# Side-chain swaps in a minibinder against a Vibrio DksA/TraR zinc finger protein

The target was a Vibrio protein containing a DksA/TraR C4-type zinc finger domain, and the sequence used may represent only one domain of it. The binding site combined a helical stretch in the middle of the chain with helices and loops near the C terminus, where charged and polar side chains accompanied a few hydrophobic ones.

Target sequence: MKHLARIEVAISEKKESLKSLEEKYKSLDINDCTDQLDRSQVNEERDRIQALINQKNASLIQCERVKVFLSSNPDFDDCCLECGEELNLNRLEKFPEKLRCIDCEK

Starting minibinder, 87 residues: NSPFERLEERLKELGKKVFKELSAKGLKKKADKLITDFYDRLENAPSMDTEYVRNEMMDFMAEGIMNAAGLKSAEEGRKILDALAAQ

Here is the predicted structure of the unmutated complex.
């Protein structure tokens, strides 16, 4: 399966996930009227959703960078950018934006 | 960093330690699969509760170590995992 196609699918999926998370975040703001909810519990849930949004945004940004990289380097050989070992195919299918192996990934 | 972001960082570091430990035992292919699945599960965890996510991820890894190393129980995998986490 071509790496560029995998990254395009990952971008689409992450954008959809972000949209869903952002809608959930906004719905907690709407639930703030005269409801009996504990504000501390609502704030904790908002903080957790915000952390998930931050995670997905960072991952999406990395996907976009890898898309540009692959478009500019059509001869990329699916080897770790740091150590040169062949990247694991299952890992590339799950994380097409990760161009470093487990040992080299920060 | 938020509590969830700090948890994520610690779990990723632990994943590297498990990968190195299993690789040193000649189990690099199994380690690669386990750690890939571990990171995939972490990224897709429905996080309503940081402690819930931590417990689920630790249980997943302990069972993964048991299966990869052919241990008799997940408890033995958890002992290895806890020892690595203490480093």
């Amino acid at each position: 399966m071509k790496h560029l196609a995998r990254i395009e699918v990952a971008i689409s999926e992450k954008k959809e996930s972000l949209k869903s998370l952002e809608e959930k975040y906004k719905s907690l703001d709407i639930n703030d009227c005269t409801d009996q909810l504990d504000r501390s519990q609502v704030n904790e849930e908002r903080d957790r959703i915000q952390a998930l949004i931050n995670q997905k945004n960072a991952s999406l940004i990395q996907c976009e960078r890898v898309k540009v990289f692959l478009s500019s380097n059509p001869d990329f050989d699916d080897c770790c950018l740091e150590c040169g070992e062949e990247l694991n195919l299952n890992r590339l299918e799950k994380f097409p934006e990760k161009l470093r192996c487990i040992d080299c990934e920060k | 960093n938020s509590p969830f972001e700090r948890l994520e960082e610690r779990l990723k570091e632990l994943g590297k330690k498990v990968f190195k430990e299993l690789s040193a035992k000649g189990l690099k292919k199994k380690a690669d699969k386990l750690i890939t699945d571990f990171y995939d599960r972490l990224e897709n965890a429905p996080s309503m509760d940081t402690e819930y996510v931590r417990n689920e991820m630790m249980d997943f890894m302990a069972e993964g170590i048991m299966n990869a190393a052919g241990l008799k129980s997940a408890e033995e995998g958890r002992k290895i995992l806890d020892a690595l986490a203490a480093q």

In the starting complex, binder helix 1 placed F4 against target L52 and F19 against target I102 and D103. Along helix 2, binder D32 met target N88, binder I35 met target I102, and binder T36, Y39 and D40 gathered around target F95. In the following loop, binder M48 reached target E45 and R48.

All structures were modeled, and the effects on binding are estimates that have not been tested experimentally. Each candidate carried swaps in the binder and was compared with the current lead, the design from which it was made.

## Helix contacts with the target's C-terminal region

Predicted affinity for the target improved after K20R. Binder K20, in helix 1, had only grazed target D103, whereas arginine formed a salt bridge with it, probably helped by the reach of its broad guanidinium group. Binder E5 also gained packing against target A51 and a hydrogen bond to target N54. This candidate became the current lead.

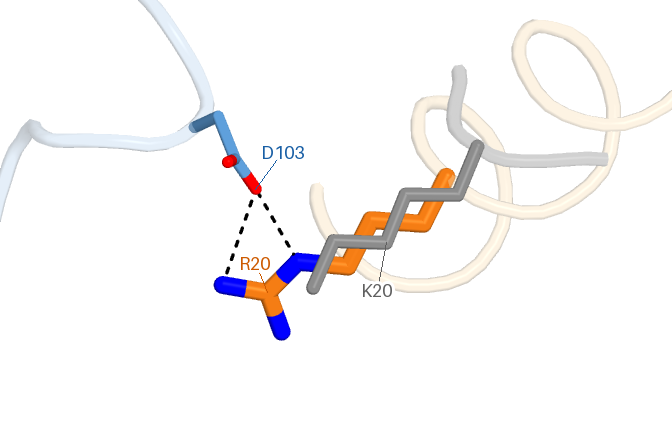
Binder swap K20R beside target D103, with the old side chain in gray, the new one in orange and the target in blue. These views use one predicted model apiece and draw its polar contacts as dashes; the discussion ignores those that don't recur across predictions.

On computational assessment, D37H seemed to hurt binding. Binder D37, in helix 2, had made marginal contact with target N90, and the histidine candidate could not be placed reliably on the target. So light an original contact did not explain the loss, and the aspartate was retained.

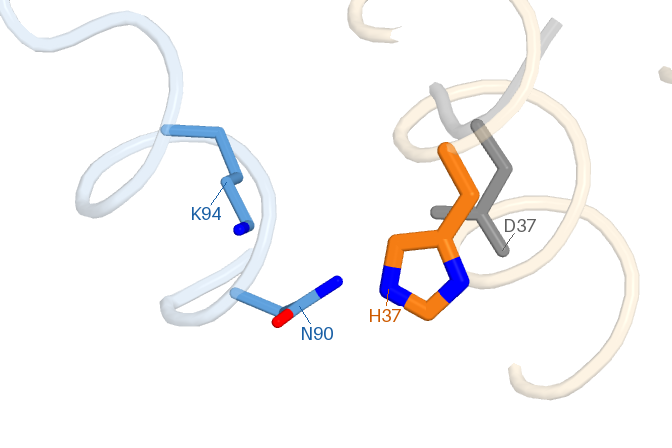
Binder swap D37H with target N90 and K94.

With T36N and A45E made together, binding was expected to be far poorer. Binder T36 had nestled against target R91, K94 and F95, while binder A45 had no consistent partner, and the candidate gave no dependable bound arrangement. Disturbed packing at the threonine was a plausible cause, but the swaps were not separated. Neither was kept.

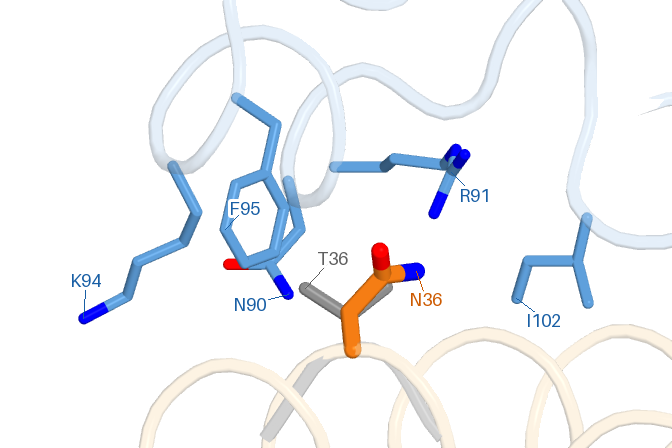
Binder swap T36N, superimposed on the earlier design's pose, with target N90, R91, K94, F95 and I102.

The computed effect of D40E on binding was about neutral. Like the aspartate, glutamate lay against target K94 and F95 and formed a salt bridge with the lysine. The position apparently had room for an extra methylene group, and the current lead stayed as it was.

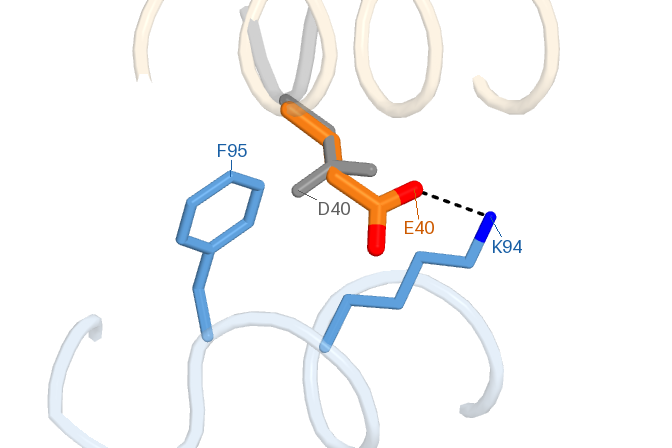
Binder swap D40E with target K94 and F95.

For the candidate carrying D37L and M48N, modeled binding was far weaker than that of the current lead. Binder D37 and M48 had only brushed target N90 and E45, respectively, and the candidate's position on the target was uncertain. The swaps removed a charge from helix 2 and a hydrophobic side chain from the loop, but the contacts did not show which mattered. Both were dropped.

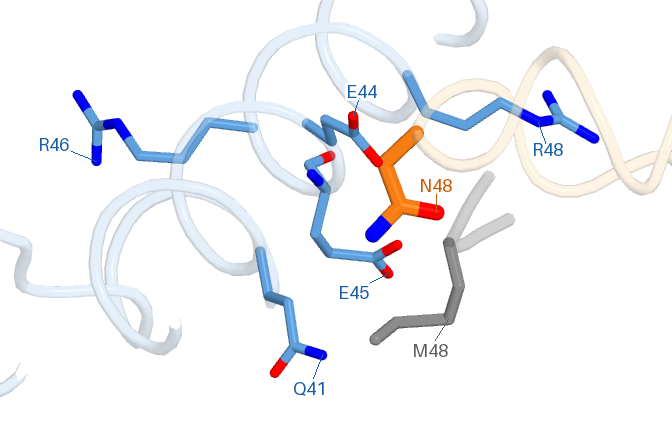
Binder swap M48N, superimposed on the earlier design's pose, with target Q41, E44, E45, R46 and R48.

Under T36D, predicted affinity moved sharply downward. The packing of binder T36 against target R91, K94 and F95 gave way to a complex that could not be modeled with confidence. An acid might seem well suited to a nearby arginine and lysine, but this result suggested that the spot favored threonine's compact, partly nonpolar shape, perhaps because a carboxylate is costly to shield from water. The threonine stayed.

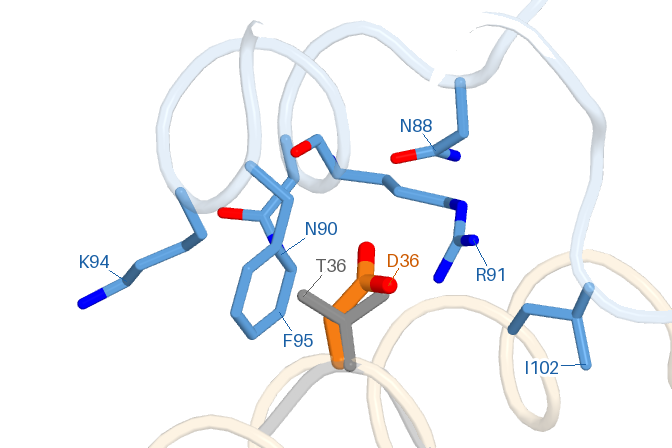
Binder swap T36D, superimposed on the earlier design's pose, with target residues including R91, K94 and F95.

Computed affinity was greatly reduced after E8Y and D32K. Binder E8 had hydrogen-bonded to target Q55 and binder D32 had rested against target N88, whereas no reliable placement emerged for the candidate. Each swap replaced an interface acid with a larger side chain, so either could have been responsible, and neither was carried forward.

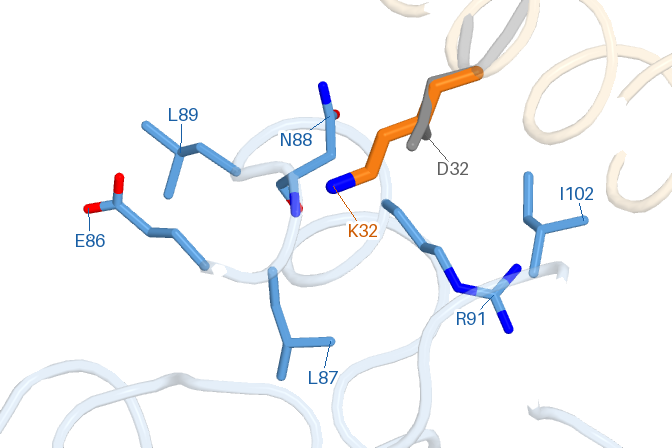
Binder swap D32K, superimposed on the earlier design's pose, with target residues including N88, R91 and I102.

## The binder loop and the target's central helix

In the models, M48H seemed roughly binding-neutral. Histidine settled against target R48, where methionine had only skimmed target E45. Meanwhile, binder F4 and E5 lost their packing against target A51, and E5 lost its hydrogen bond to target N54. The gain in the loop may have been offset by the losses in helix 1, and the methionine was retained.

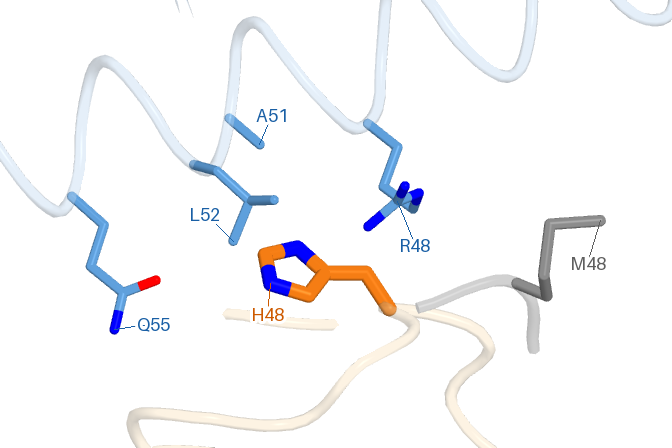
Binder swap M48H, with the old binder superimposed on the new pose, beside target R48, A51, L52 and Q55.

With S47G, binding was predicted to be better. Binder S47 had hydrogen-bonded to target E45, while glycine made only glancing contact with target R48 and A51. Its neighbors engaged more closely, however: binder P46 came to rest against target A51 and Q55, and binder M48 against target R48. Binder F4 and E5 lost the same contacts as in the preceding candidate. Glycine permits backbone angles that other residues disfavor, which may have let the loop fit the target helix better. The swap joined K20R in the current lead.

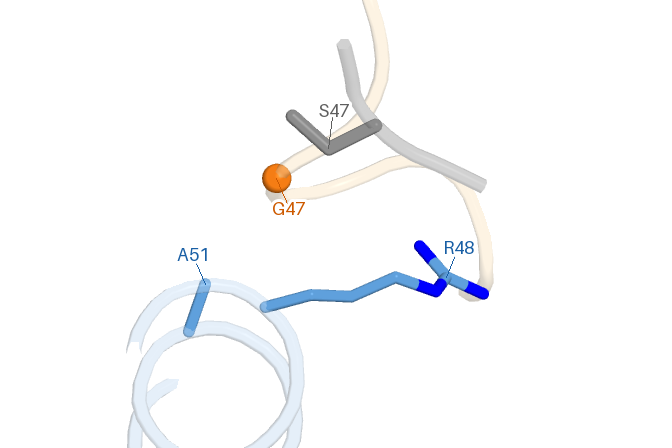
Binder swap S47G, with the old binder superimposed on the new pose, beside target R48 and A51.

## Helix 2 along target N88, N90 and K94

The modeled effect of combining K29E and D40E was positive. Binder K29 had lacked a stable target contact, whereas E29 hydrogen-bonded to target N88. Binder E40 preserved the packing and salt bridge with target K94 and added contact with target F95, which D40 no longer made in the current lead. Binder D37 also gained a salt bridge to target K94. The earlier neutral result for D40E pointed toward K29E, but the background had changed and K29E was never tested alone. Both swaps were carried forward.

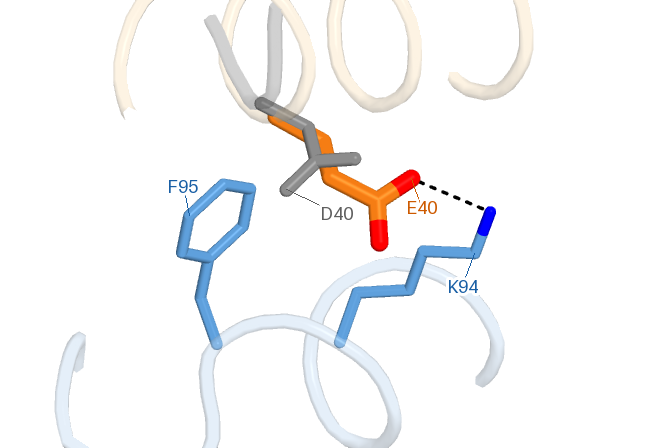
Binder swap D40E, from the candidate also carrying K29E, with target K94 and F95.

The K33N candidate was predicted to bind more strongly than the current lead. Binder K33 had scarcely reached target N90, while the shorter asparagine hydrogen-bonded to target N88. Target N90 in turn gained packing from binder T36 and a hydrogen bond from binder D37. A compact amide, able both to donate and to accept hydrogen bonds, apparently helped helix 2 settle against this polar surface. This candidate became the current lead.

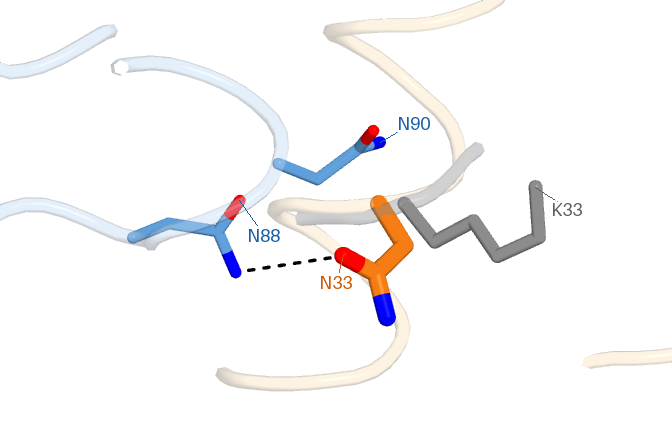
Binder swap K33N with target N88 and N90.

Under E29Y and T36Y together, computed affinity fell steeply. Binder E29 by now only grazed target N88, as did its replacement. Binder T36 had fitted among target N90, R91, K94 and F95. Y36 instead lay against target R91, F95 and I102 and hydrogen-bonded to the arginine, while binder D32 gained a hydrogen bond to target N88. The new bonds evidently did not ensure a better interface. Lost packing against target N90 and K94 was a plausible cause, in keeping with the sensitivity seen with T36D, although E29Y could have contributed. Both swaps were discarded.

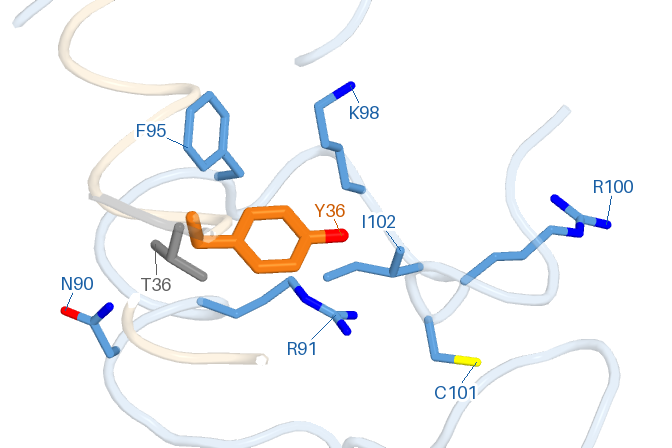
Binder swap T36Y with target residues including N90, R91, F95 and I102.

Predicted affinity was reduced after D37R. Binder D37 had made a hydrogen bond to target N90 and a salt bridge with target K94, whereas arginine found no lasting partner. The hydrogen bond from binder N33 to target N88 also disappeared. Charge reversal beside a lysine was probably unfavorable, and the earlier histidine result likewise suggested a preference for the small acid, which was kept.

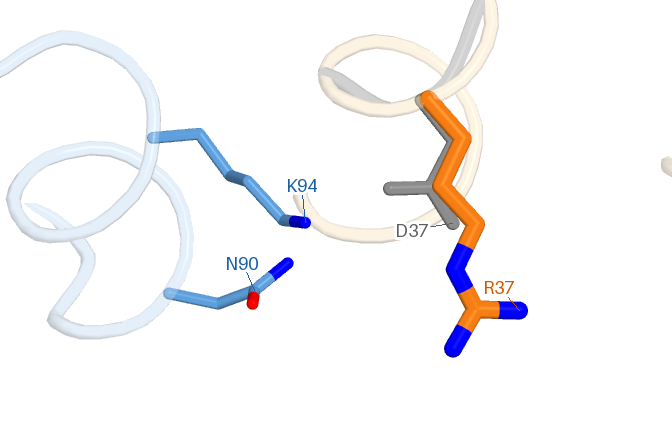
Binder swap D37R with target N90 and K94.

As modeled, N33S seemed to hurt binding. The hydrogen bond from binder N33 to target N88 was replaced by a faint contact between serine and target N90. Serine can also form hydrogen bonds, but it was probably too short to reach the same partner. The asparagine remained.

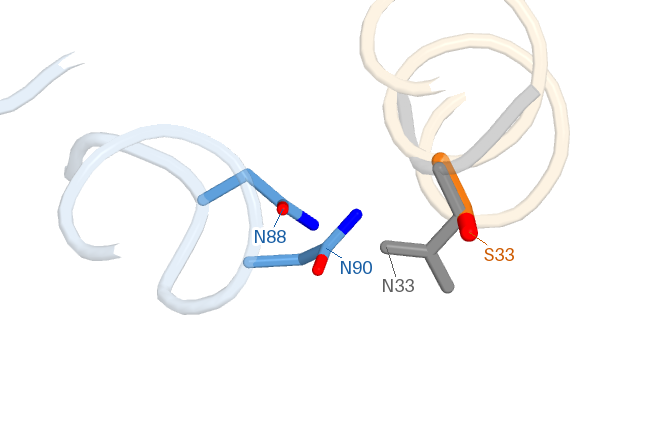
Binder swap N33S with target N88 and N90.

## Contacts around target R48, N88 and F95

With M48E, binding was expected to be poorer. Binder M48 had lain against target R48, and glutamate hardly touched that residue, forming no salt bridge despite their opposite charges. Given that histidine had packed there and been tolerated, the position appeared to reward contact along the arginine more than charge matching. The swap was not kept.

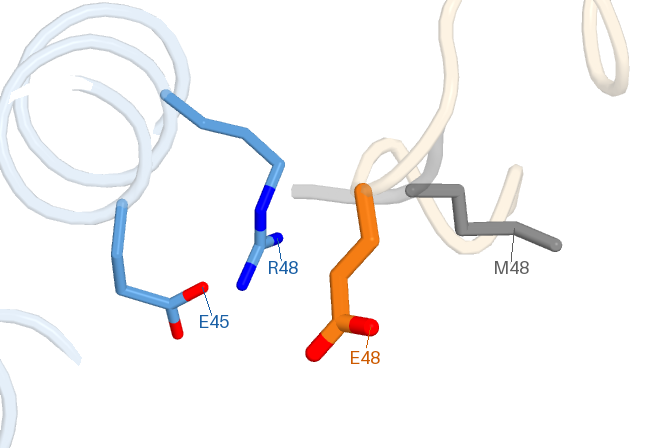
Binder swap M48E, with the old binder superimposed on the new pose, beside target E45 and R48.

The predicted effect of D32T on binding was strongly negative. Both aspartate and threonine rested against target N88, so the contacts did not explain the loss. The missing negative charge or threonine's branched shape within a helix might have mattered, and the earlier candidate containing D32K had also lacked this acid. Binder D32 was retained.

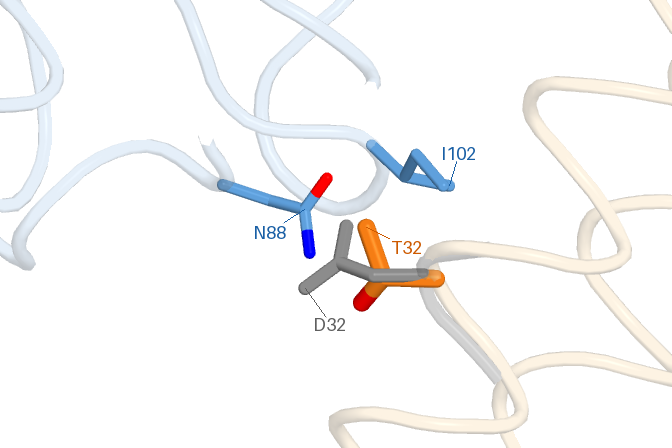
Binder swap D32T with target N88 and I102.

For the E40W candidate, modeled binding was on par with that of the current lead. Tryptophan maintained the glutamate's packing against target K94 and F95 but could not form its salt bridge with the lysine. Either the larger ring compensated or the ion pair had contributed little. The glutamate stayed.

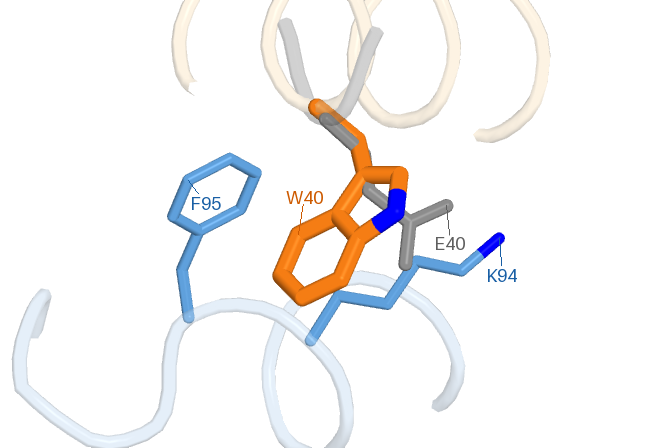
Binder swap E40W with target K94 and F95.

Under E40Q, predicted affinity hardly moved. Glutamine also lay against target K94 and F95 without the salt bridge, and binder D37 lost its hydrogen bond to target N90. Since glutamine is close to glutamate in size but uncharged, the result suggested that charge at binder position 40 was dispensable, perhaps because binder D37 also paired with target K94. The current lead was unchanged.

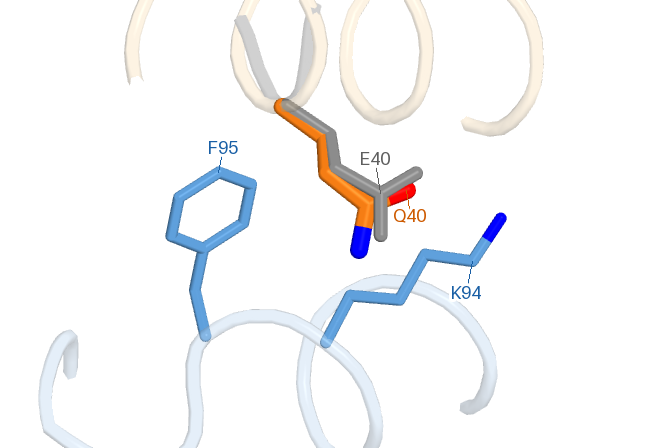
Binder swap E40Q with target K94 and F95.

## The interface as a whole

The best design carried K20R, K29E, K33N, D40E and S47G. It was predicted to bind far better than the starting minibinder, and its interface was modeled with confidence.

Final sequence: NSPFERLEERLKELGKKVFRELSAKGLKEKADNLITDFYERLENAPGMDTEYVRNEMMDFMAEGIMNAAGLKSAEEGRKILDALAAQ

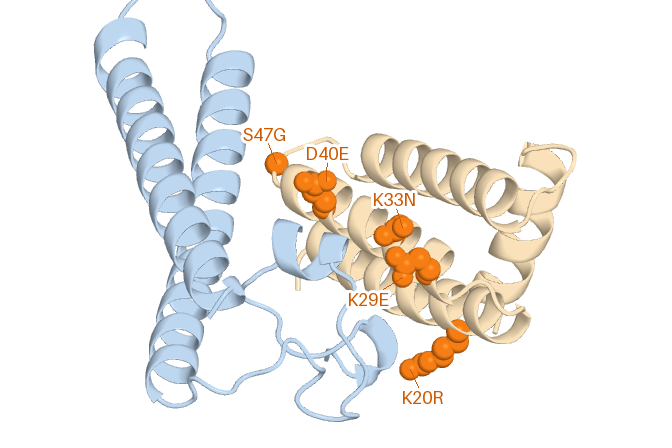
The whole final complex, with the target in pale blue, the binder in pale orange and side chains that differ from the start as orange spheres.

The predictions favored a binder whose helix 2 presented small polar side chains to target N88, N90, R91 and K94. These were threonine at binder position 36, aspartate at 32 and 37, and asparagine at 33, with positions 32 and 36 showing the largest losses from single swaps. Binder F19, I35 and Y39 supplied hydrophobic contact with target I102 and F95, while binder K16 and K28 engaged the backbone of target E105 and the side chain of target E85, respectively. These supporting positions were never varied, so their importance rested on the modeled contacts alone.

Elsewhere, the predictions favored arginine at binder position 20 to pair with target D103, glycine at 47 in the loop, and a side chain at 48 able to pack against target R48, such as methionine. Glutamate at binder position 29 was favored only as part of a pair and made no firm contact in the final complex. Binder position 40 accepted acidic, amide and aromatic side chains, all of which lay against target K94. The choices to avoid, by these predictions, were threonine at binder position 32, serine at 33, aspartate at 36, histidine or arginine at 37, and glutamate at 48. Asparagine or tyrosine at 36 and lysine at 32 were also suspect, although each was tested only alongside another swap.